# Shaping a minibinder against the perlucin-like protein of Mya arenaria

The surface covered on this target, the perlucin-like protein of the clam Mya arenaria, consisted mostly of loops, with exposed aromatic side chains bordered by polar and acidic ones. A 93-residue minibinder lay across it, using its second and third helices and the loop between them.

Target sequence: MNNIFGLLLLFMTLTGCWATNCQDNFLAFHGSCYLFGDIQLSFYEAEHYCNQHDAHLVHVDDSLEGDFLKEHLRHLKPFDLWWMGLTDEIAEGHFVWTDDNTPAQYTDWHASQPNGGVEDCVVFAAYFGFQWGDLDCTAKENFICEIQSGEAEVVG

Starting binder: QSIFERFEKLEAKAAAEAASSSSSSSSSSKAIKSKALLALAKEHMKDTADKLSKKDLRKFARKAKKLREKFLEGESIEEILEQLDDLYKKAMQ

Predicted starting complex, target first:
């Protein structure tokens, strides 16, 4: 009977959890929408770009989201670096998410990271297997925008 | 081990994987070599991640990407490996 419970779970996921419509070029995952921006921008230029699409630079809440993004990036652009919405320029010495100014609790730093000083911005880095590294915020890199699941527009 | 020996091992791995798929094309000597070039660059980045500055790692990744693209556009594997060897030697100073 394991197949019947599996089928019920599948039906529930098919009928309920994908009501979120993402705008063009956004990828849906677990109620969030992600845009993978392939134009190299500085951290704050990328943040502005995301805001123009009613999004923000990606905020990684947990390992489920983090692992999805790393796996997608490995297949999409295996050599590139990608901004996320994490920096210590706003809160001295502490990395906070720029969309809500909360400190990062889940992290996936590469073992030698962070090490770039007090005003660093954070990337998924190809040379770290897409674990996290800090980088000069003026560097021009790809970026990921997100519309978080709690902001789903279909209210009726 | 030289870059050519490491490439040959990675090429053999990619070829073994391709042989276990039921493709009849000799795809793909070019595709196999392209996968091996990617794997070679990933090994180097992994080996040097804690030895090089992030600035140098970014430069290496960018140049390795361009060299793999040149191979796909028709440049010979021998010329690509020579350029990668030079790139790797600079990175290991």
């Amino acid at each position: 009977m394991n197949n019947i419970f599996g089928l019920l779970l599948l039906f529930m996921t098919l009928t309920g959890c994908w009501a979120t419509n993402c705008q063009d070029n956004f990828l849906a995952f677990h109620g969030s929408c992600y845009l993978f921006g392939d134009i190299q921008l500085s951290f704050y230029e990328a943040e502005h770009y995301c805001n123009q699409h009613d999004a923000h630079l990606v905020h990684v809440d947990d390992s489920l989201e983090g692992d999805f993004l790393k796996e997608h990036l490995r297949h999409l652009k295996p050599f590139d670096l990608w901004w996320m919405g994490l920096t210590d320029e706003i809160a001295e010495g502490h990395f906070v998410w720029t969309d809500d100014n909360t400190p990062a609790q889940y992290t996936d730093w590469h073992a030698s990271q962070p090490n770039g000083g007090v005003e660093d911005c954070v990337v998924f880095a190809a040379y770290f297997g897409f674990q996290w590294g800090d980088l000069d915020c003026t560097a021009k890199e790809n970026f990921i925008c997100e519309i978080q699941s709690g902001e789903a527009e279909v209210v009726g | 081990q030289s870059i050519f020996e490491r490439f040959e091992k990675l090429e053999a791995k990619a070829a073994a994987e391709a042989a276990s798929s039921s493709s009849s094309s000799s795809s793909s000597s070019k595709a196999i070599k392209s996968k091996a070039l990617l794997a070679l660059a990933k090994e180097h980045m992994k080996d040097t991640a804690d030895k090089l500055s992030k600035k140098d790692l970014r430069k290496f990744a960018r140049k390795a990407k361009k060299l793999r693209e040149k191979f796909l556009e028709g440049e010979s594997i021998e010329e690509i490996l020579e350029q990668l060897d030079d790139l790797y030697k600079k990175a290991m100073q």

All structures and effects on binding described here were computed rather than measured, and reflect how a structure prediction model judged the interface. Each round mutated the template, meaning the best design up to that point, and was compared with it.

## The start of helix 3 and the loop before it

Round 1 changed binder lysine 59 to glutamate and was predicted to stabilize the complex. Neither side chain made a lasting contact with the target, so the contacts did not explain the gain. Glu59 became part of the template.

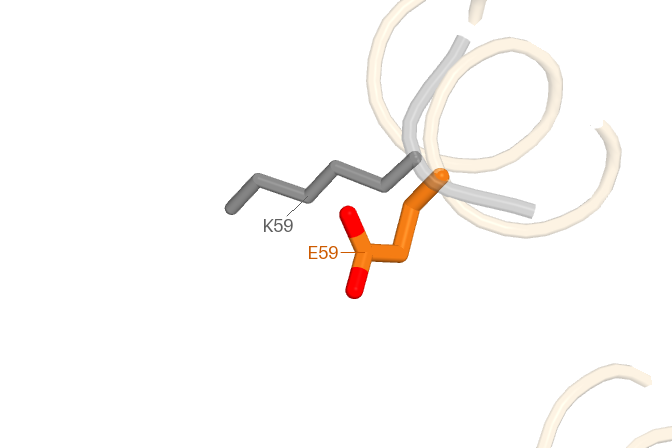
Binder lysine 59 to glutamate, with no target residue near enough to draw; close-ups show the old side chain in gray, the new one in orange and target residues in blue. In every panel, a dashed line is a polar contact in that particular model; a bond that most other predictions lack is treated as absent in the text.

Round 2, binder arginine 58 to isoleucine, was expected to reduce affinity sharply. The arginine had rested against target Leu81 and Tyr127 while forming a salt bridge with target Glu141, and the mutant could not be placed reliably. Arginine offers both a nonpolar stem and a charged tip, and this template probably depended on a reach and charge that isoleucine lacks. Arg58 stayed.

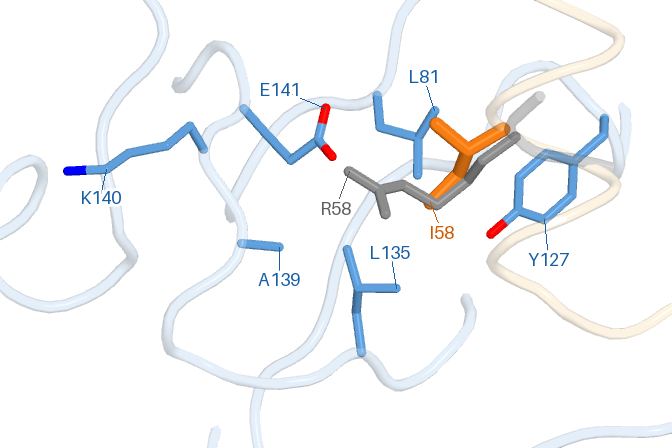
Binder arginine 58 to isoleucine, near target Leu81, Tyr127, Leu135 and Glu141.

Round 3 mutated the neighboring binder residue, leucine 57, to tryptophan, which was predicted to destabilize the complex greatly. Leucine had packed against target Tyr127, whereas the variant had no convincing binding mode. The much larger indole may not have fitted beside the target's ring, and the mutation was dropped.

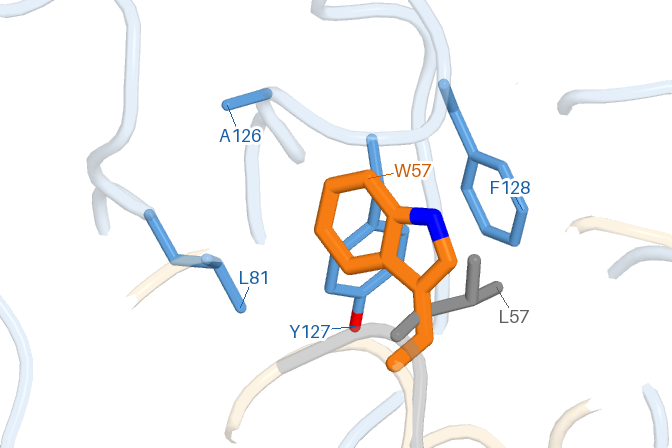
Binder leucine 57 to tryptophan, overlaid on the template's pose, with target Leu81, Ala126, Tyr127 and Phe128.

Round 4 combined binder arginine 58 to phenylalanine with alanine 64 to leucine, and a large reduction in affinity was expected. In the template, Arg58 had met target Leu81, Tyr127 and Glu141, and Ala64 had touched target Phe79. The variant's placement was too uncertain to read new contacts. Round 2 made the loss of arginine a plausible cause, but this pair could not separate the two effects. Neither mutation was kept.

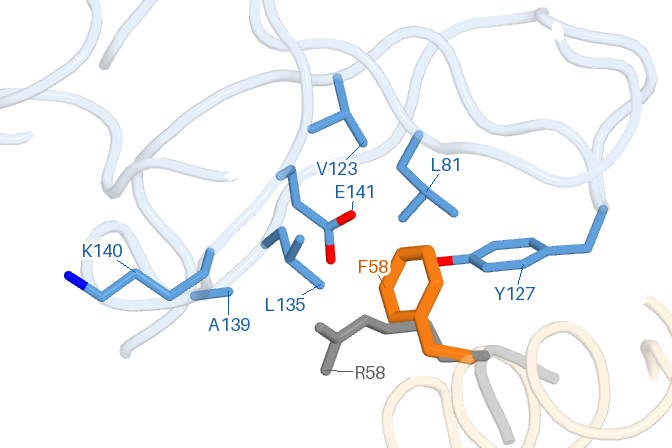
Binder arginine 58 to phenylalanine, overlaid on the template's pose, among target residues including Leu81, Tyr127, Leu135 and Glu141.

In round 5, binder aspartate 50 to arginine was predicted to destabilize the complex severely. This loop aspartate had hydrogen-bonded to target His110, and no dependable pose emerged with arginine. Exchanging a short acceptor for a long, positive donor may have broken that bond or disturbed the loop. The template was unchanged.

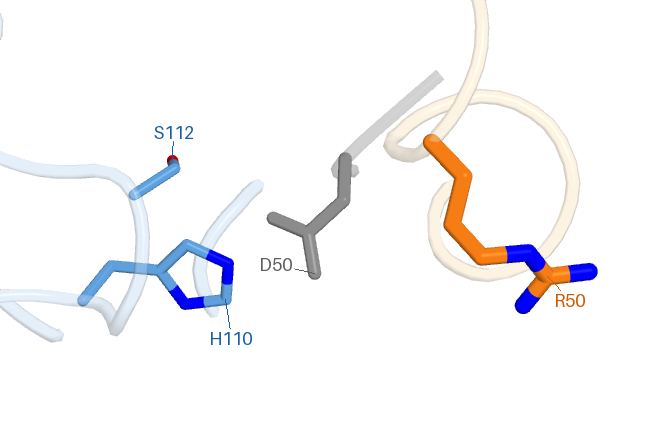
Binder aspartate 50 to arginine, overlaid on the template's pose, beside target His110 and Ser112.

## The helix faces over target Phe79 and Tyr127

Round 6 changed binder arginine 68 to tyrosine and was expected to enhance affinity greatly. Both side chains, farther along helix 3, lay against target Phe79, and in the variant binder Met45 reached that ring too. An aromatic partner probably suited the exposed phenylalanine better than a flexible, charged one, and may have helped both helices settle around it. Tyr68 was carried forward.

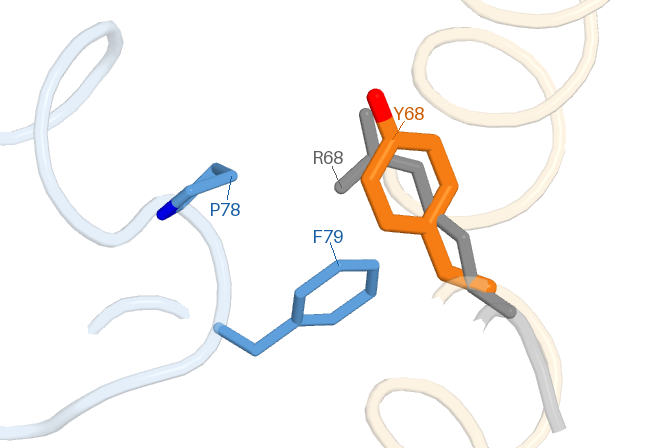
Binder arginine 68 to tyrosine, beside target Pro78 and Phe79.

Round 7 paired binder leucine 38 to tryptophan with leucine 57 to methionine, and strong destabilization was predicted. Leu38, on helix 2, had covered target Pro78 and Phe79, while Leu57 had covered target Tyr127 and Phe128. The double mutant had no trustworthy pose. Extra bulk at one site or extra flexibility at the other could have been responsible, and both leucines were retained.

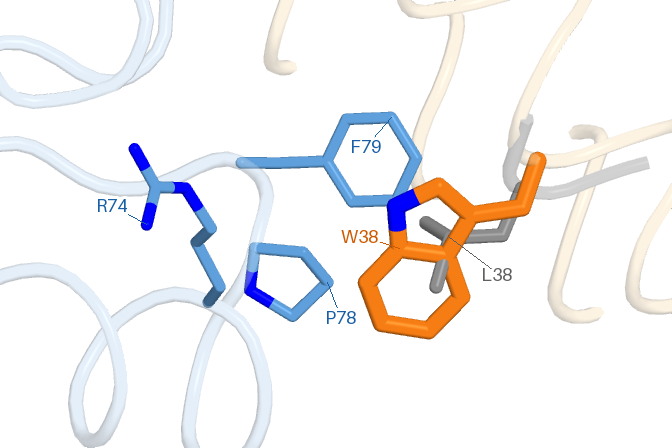
Binder leucine 38 to tryptophan, with target Arg74, Pro78 and Phe79.

Round 8 tried binder arginine 58 to isoleucine on the template containing Tyr68, where it was expected to reduce affinity. Isoleucine kept the contact with target Tyr127 but gave up target Leu81, Leu135 and the Glu141 salt bridge, as might be expected of a shorter, neutral side chain. Binder Lys54 shifted its packing from target Gln113 to Glu119. Binder Lys65 also no longer sat near the like-charged target Lys77, but any relief was apparently too small to compensate. The mutation was discarded.

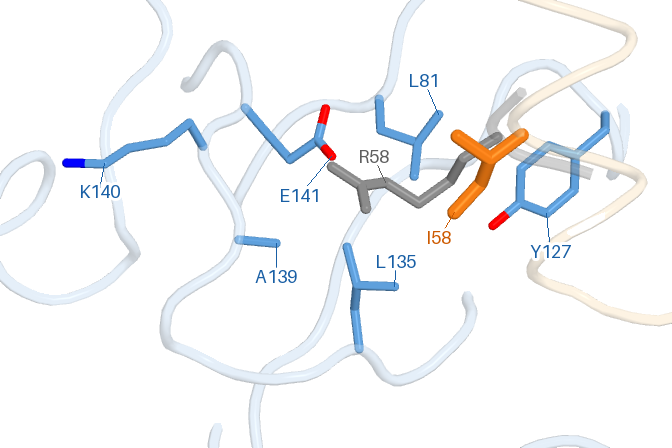
Binder arginine 58 to isoleucine, facing target Leu81, Tyr127, Leu135 and Glu141.

Round 9 changed binder serine 23 to aspartate and lysine 42 to glutamate, which together were predicted to stabilize the complex. Loop position 23 had no persistent target contact in either form. On helix 2, Lys42 had only grazed target Arg74 and Pro78, whereas Glu42 formed a salt bridge with that arginine. Turning like charges into an opposite pair was the likelier explanation, although neither mutation was tested alone. Both entered the template.

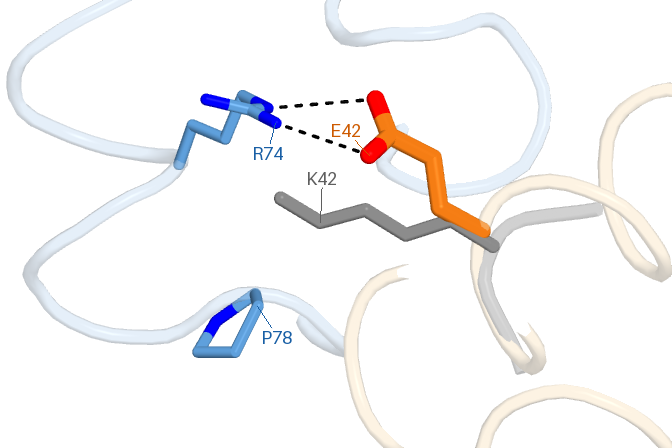
Binder lysine 42 to glutamate, beside target Arg74 and Pro78.

In round 10, binder alanine 64 to leucine, on its own, was expected to enhance affinity. Both residues touched target Phe79, but leucine presumably covered more of the ring than a methyl group could. This also pointed toward position 58 as the trouble in round 4, though the template had since changed. Leu64 was kept.

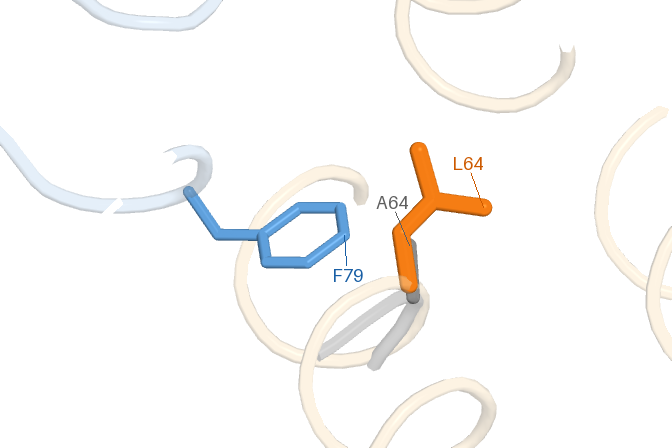
Binder alanine 64 to leucine, against target Phe79.

## The basic side chains of helix 3

Round 11 combined binder serine 22 to glycine with arginine 58 to isoleucine, leaving predicted affinity about the same. Loop position 22 had no steady partner before or after. Ile58 held on to target Leu81 and Tyr127 but lost target Leu135 and Glu141. Elsewhere, binder Leu38 left target Pro78, and binder Lys54 again traded packing on target Gln113 for Glu119. These losses did not account for the neutral result, and the template stayed as it was.

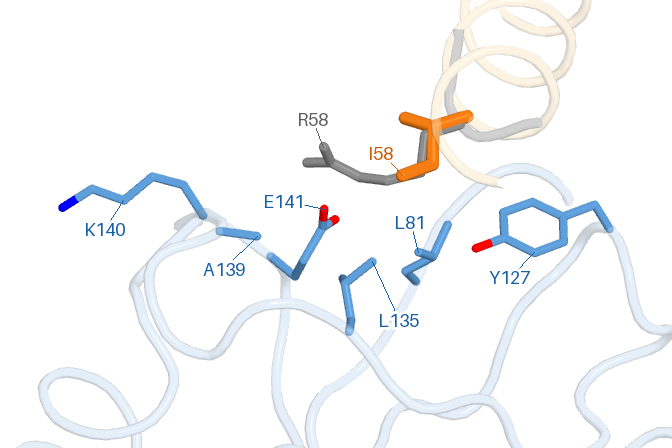
Binder arginine 58 to isoleucine, with target Leu81, Tyr127, Leu135 and Glu141 around it.

Round 12 changed binder lysine 54 to leucine and lysine 65 to leucine, and was predicted to destabilize the complex greatly. Lys54 had hydrogen-bonded to target Gln113, Asn115 and the backbone of Asp134, and formed a salt bridge with that aspartate. Lys65 had leaned on target Phe79 and paired with target Asp80. The variant could not be positioned with confidence. Leucine's side chain can make none of those polar bonds, which probably mattered, although each mutation's share was unknown. Both lysines stayed.

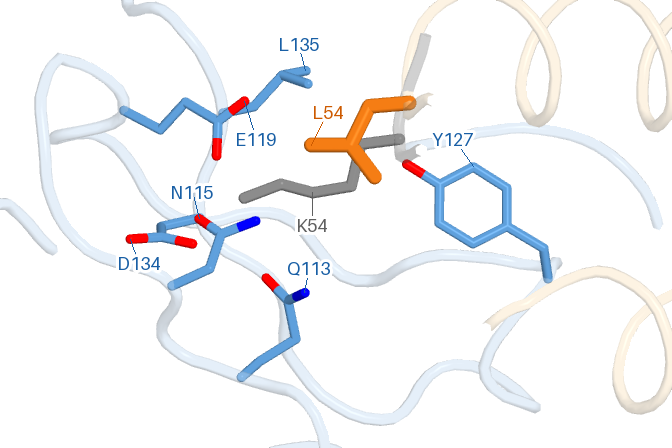
Binder lysine 54 to leucine, near target Gln113, Asn115, Glu119 and Asp134.

Round 13 tested binder arginine 58 to isoleucine alone, and the predicted stability of the complex was essentially unchanged. Isoleucine again touched target Leu81 and Tyr127 without the arginine's contacts to target Leu135 and Glu141, and binder Lys54 stopped packing against target Gln113. The same mutation had thus gone from very costly to costly to neutral in the predictions. Gains elsewhere may have made the interface less dependent on Arg58, which nevertheless remained in the template.

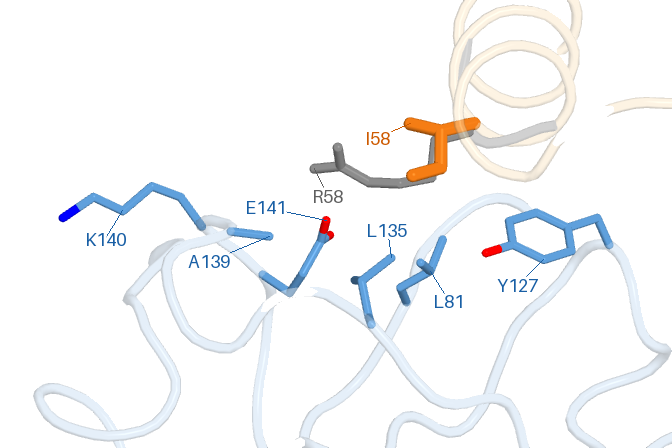
Binder arginine 58 to isoleucine, alongside target Leu81, Tyr127, Leu135 and Glu141.

## Positions outside the contact surface

Round 14, binder serine 26 to leucine, was expected to leave affinity much as it was. Neither residue at this loop position engaged the target steadily, so the added nonpolar surface presumably had nothing there to cover. It was not adopted.

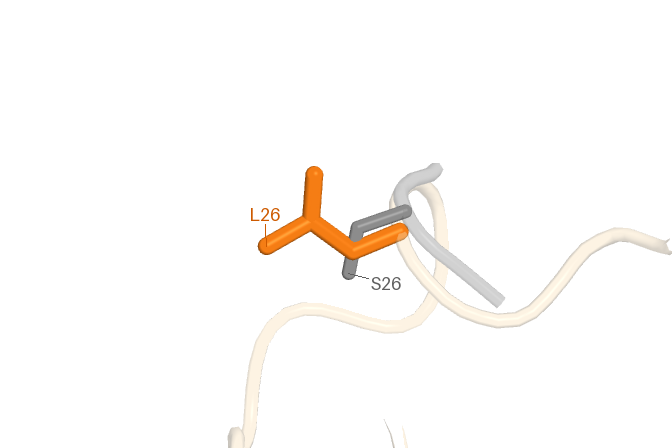
Binder serine 26 to leucine, with no target residue close enough to show.

Round 15 changed binder glutamate 73 to serine and was predicted to neither stabilize nor destabilize the complex appreciably. This helix 3 position lacked a lasting target contact with either side chain, consistent with that result. Glu73 was retained.

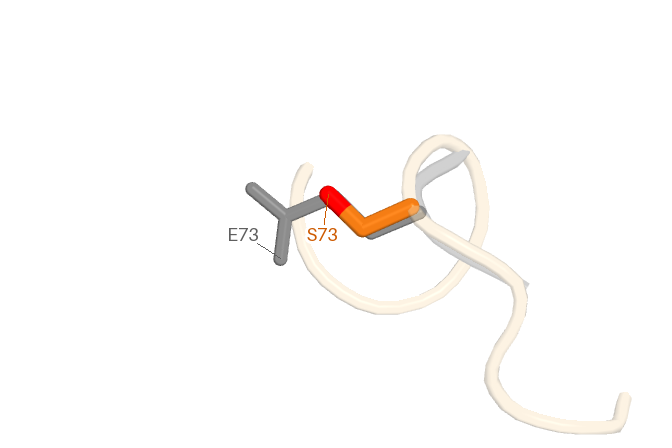
Binder glutamate 73 to serine, with no target residue within drawing distance.

## The interface as a whole

The best design was the template produced in round 10. It carried lysine 59 to glutamate, arginine 68 to tyrosine, serine 23 to aspartate, lysine 42 to glutamate and alanine 64 to leucine. Together these were expected to enhance affinity greatly over the starting binder, and the interface was modelled with confidence.

Final binder: QSIFERFEKLEAKAAAEAASSSDSSSSSSKAIKSKALLALAEEHMKDTADKLSKKDLREFARKLKKLYEKFLEGESIEEILEQLDDLYKKAMQ

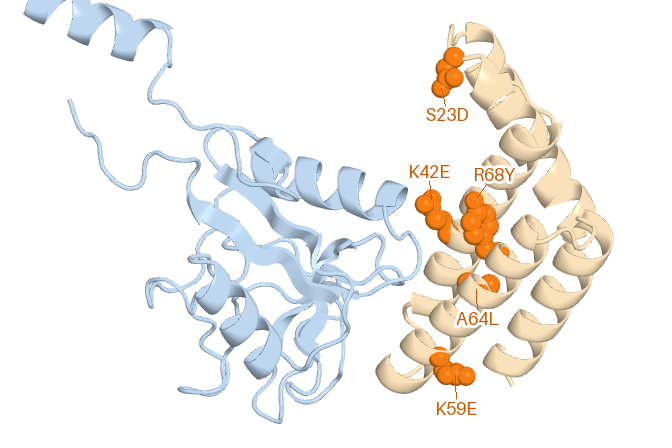
The whole final complex, with the target in pale blue, the binder in pale orange and side chains that differ from the start as orange spheres.

The predictions favored a nonpolar enclosure for target Phe79, built from binder Leu38, Ala41, Met45, Leu64, Tyr68 and the stem of Lys65. Tyrosine at 68 and leucine at 64 each helped on their own. Binder Met45, Ala49 and Leu57 covered a second aromatic patch at target Tyr127 and Phe128. Bulk was not favored everywhere, since tryptophan at 57 fared badly, as did tryptophan at 38 combined with methionine at 57.

Around these patches, the predictions favored complementary charges: binder Glu42 opposite target Arg74, binder Lys54 among target Gln113, Asn115 and Asp134, and binder Lys65 beside target Asp80. Arginine was the safest choice at binder position 58, facing target Glu141, with isoleucine matching it only in the improved interface. The predictions argued against replacing both contacting lysines with leucine, and against arginine at binder position 50, even though Asp50 was not among the final contacts. Away from the target they were indifferent to leucine at 26 and serine at 73, but preferred glutamate at 59 for reasons the contacts did not reveal.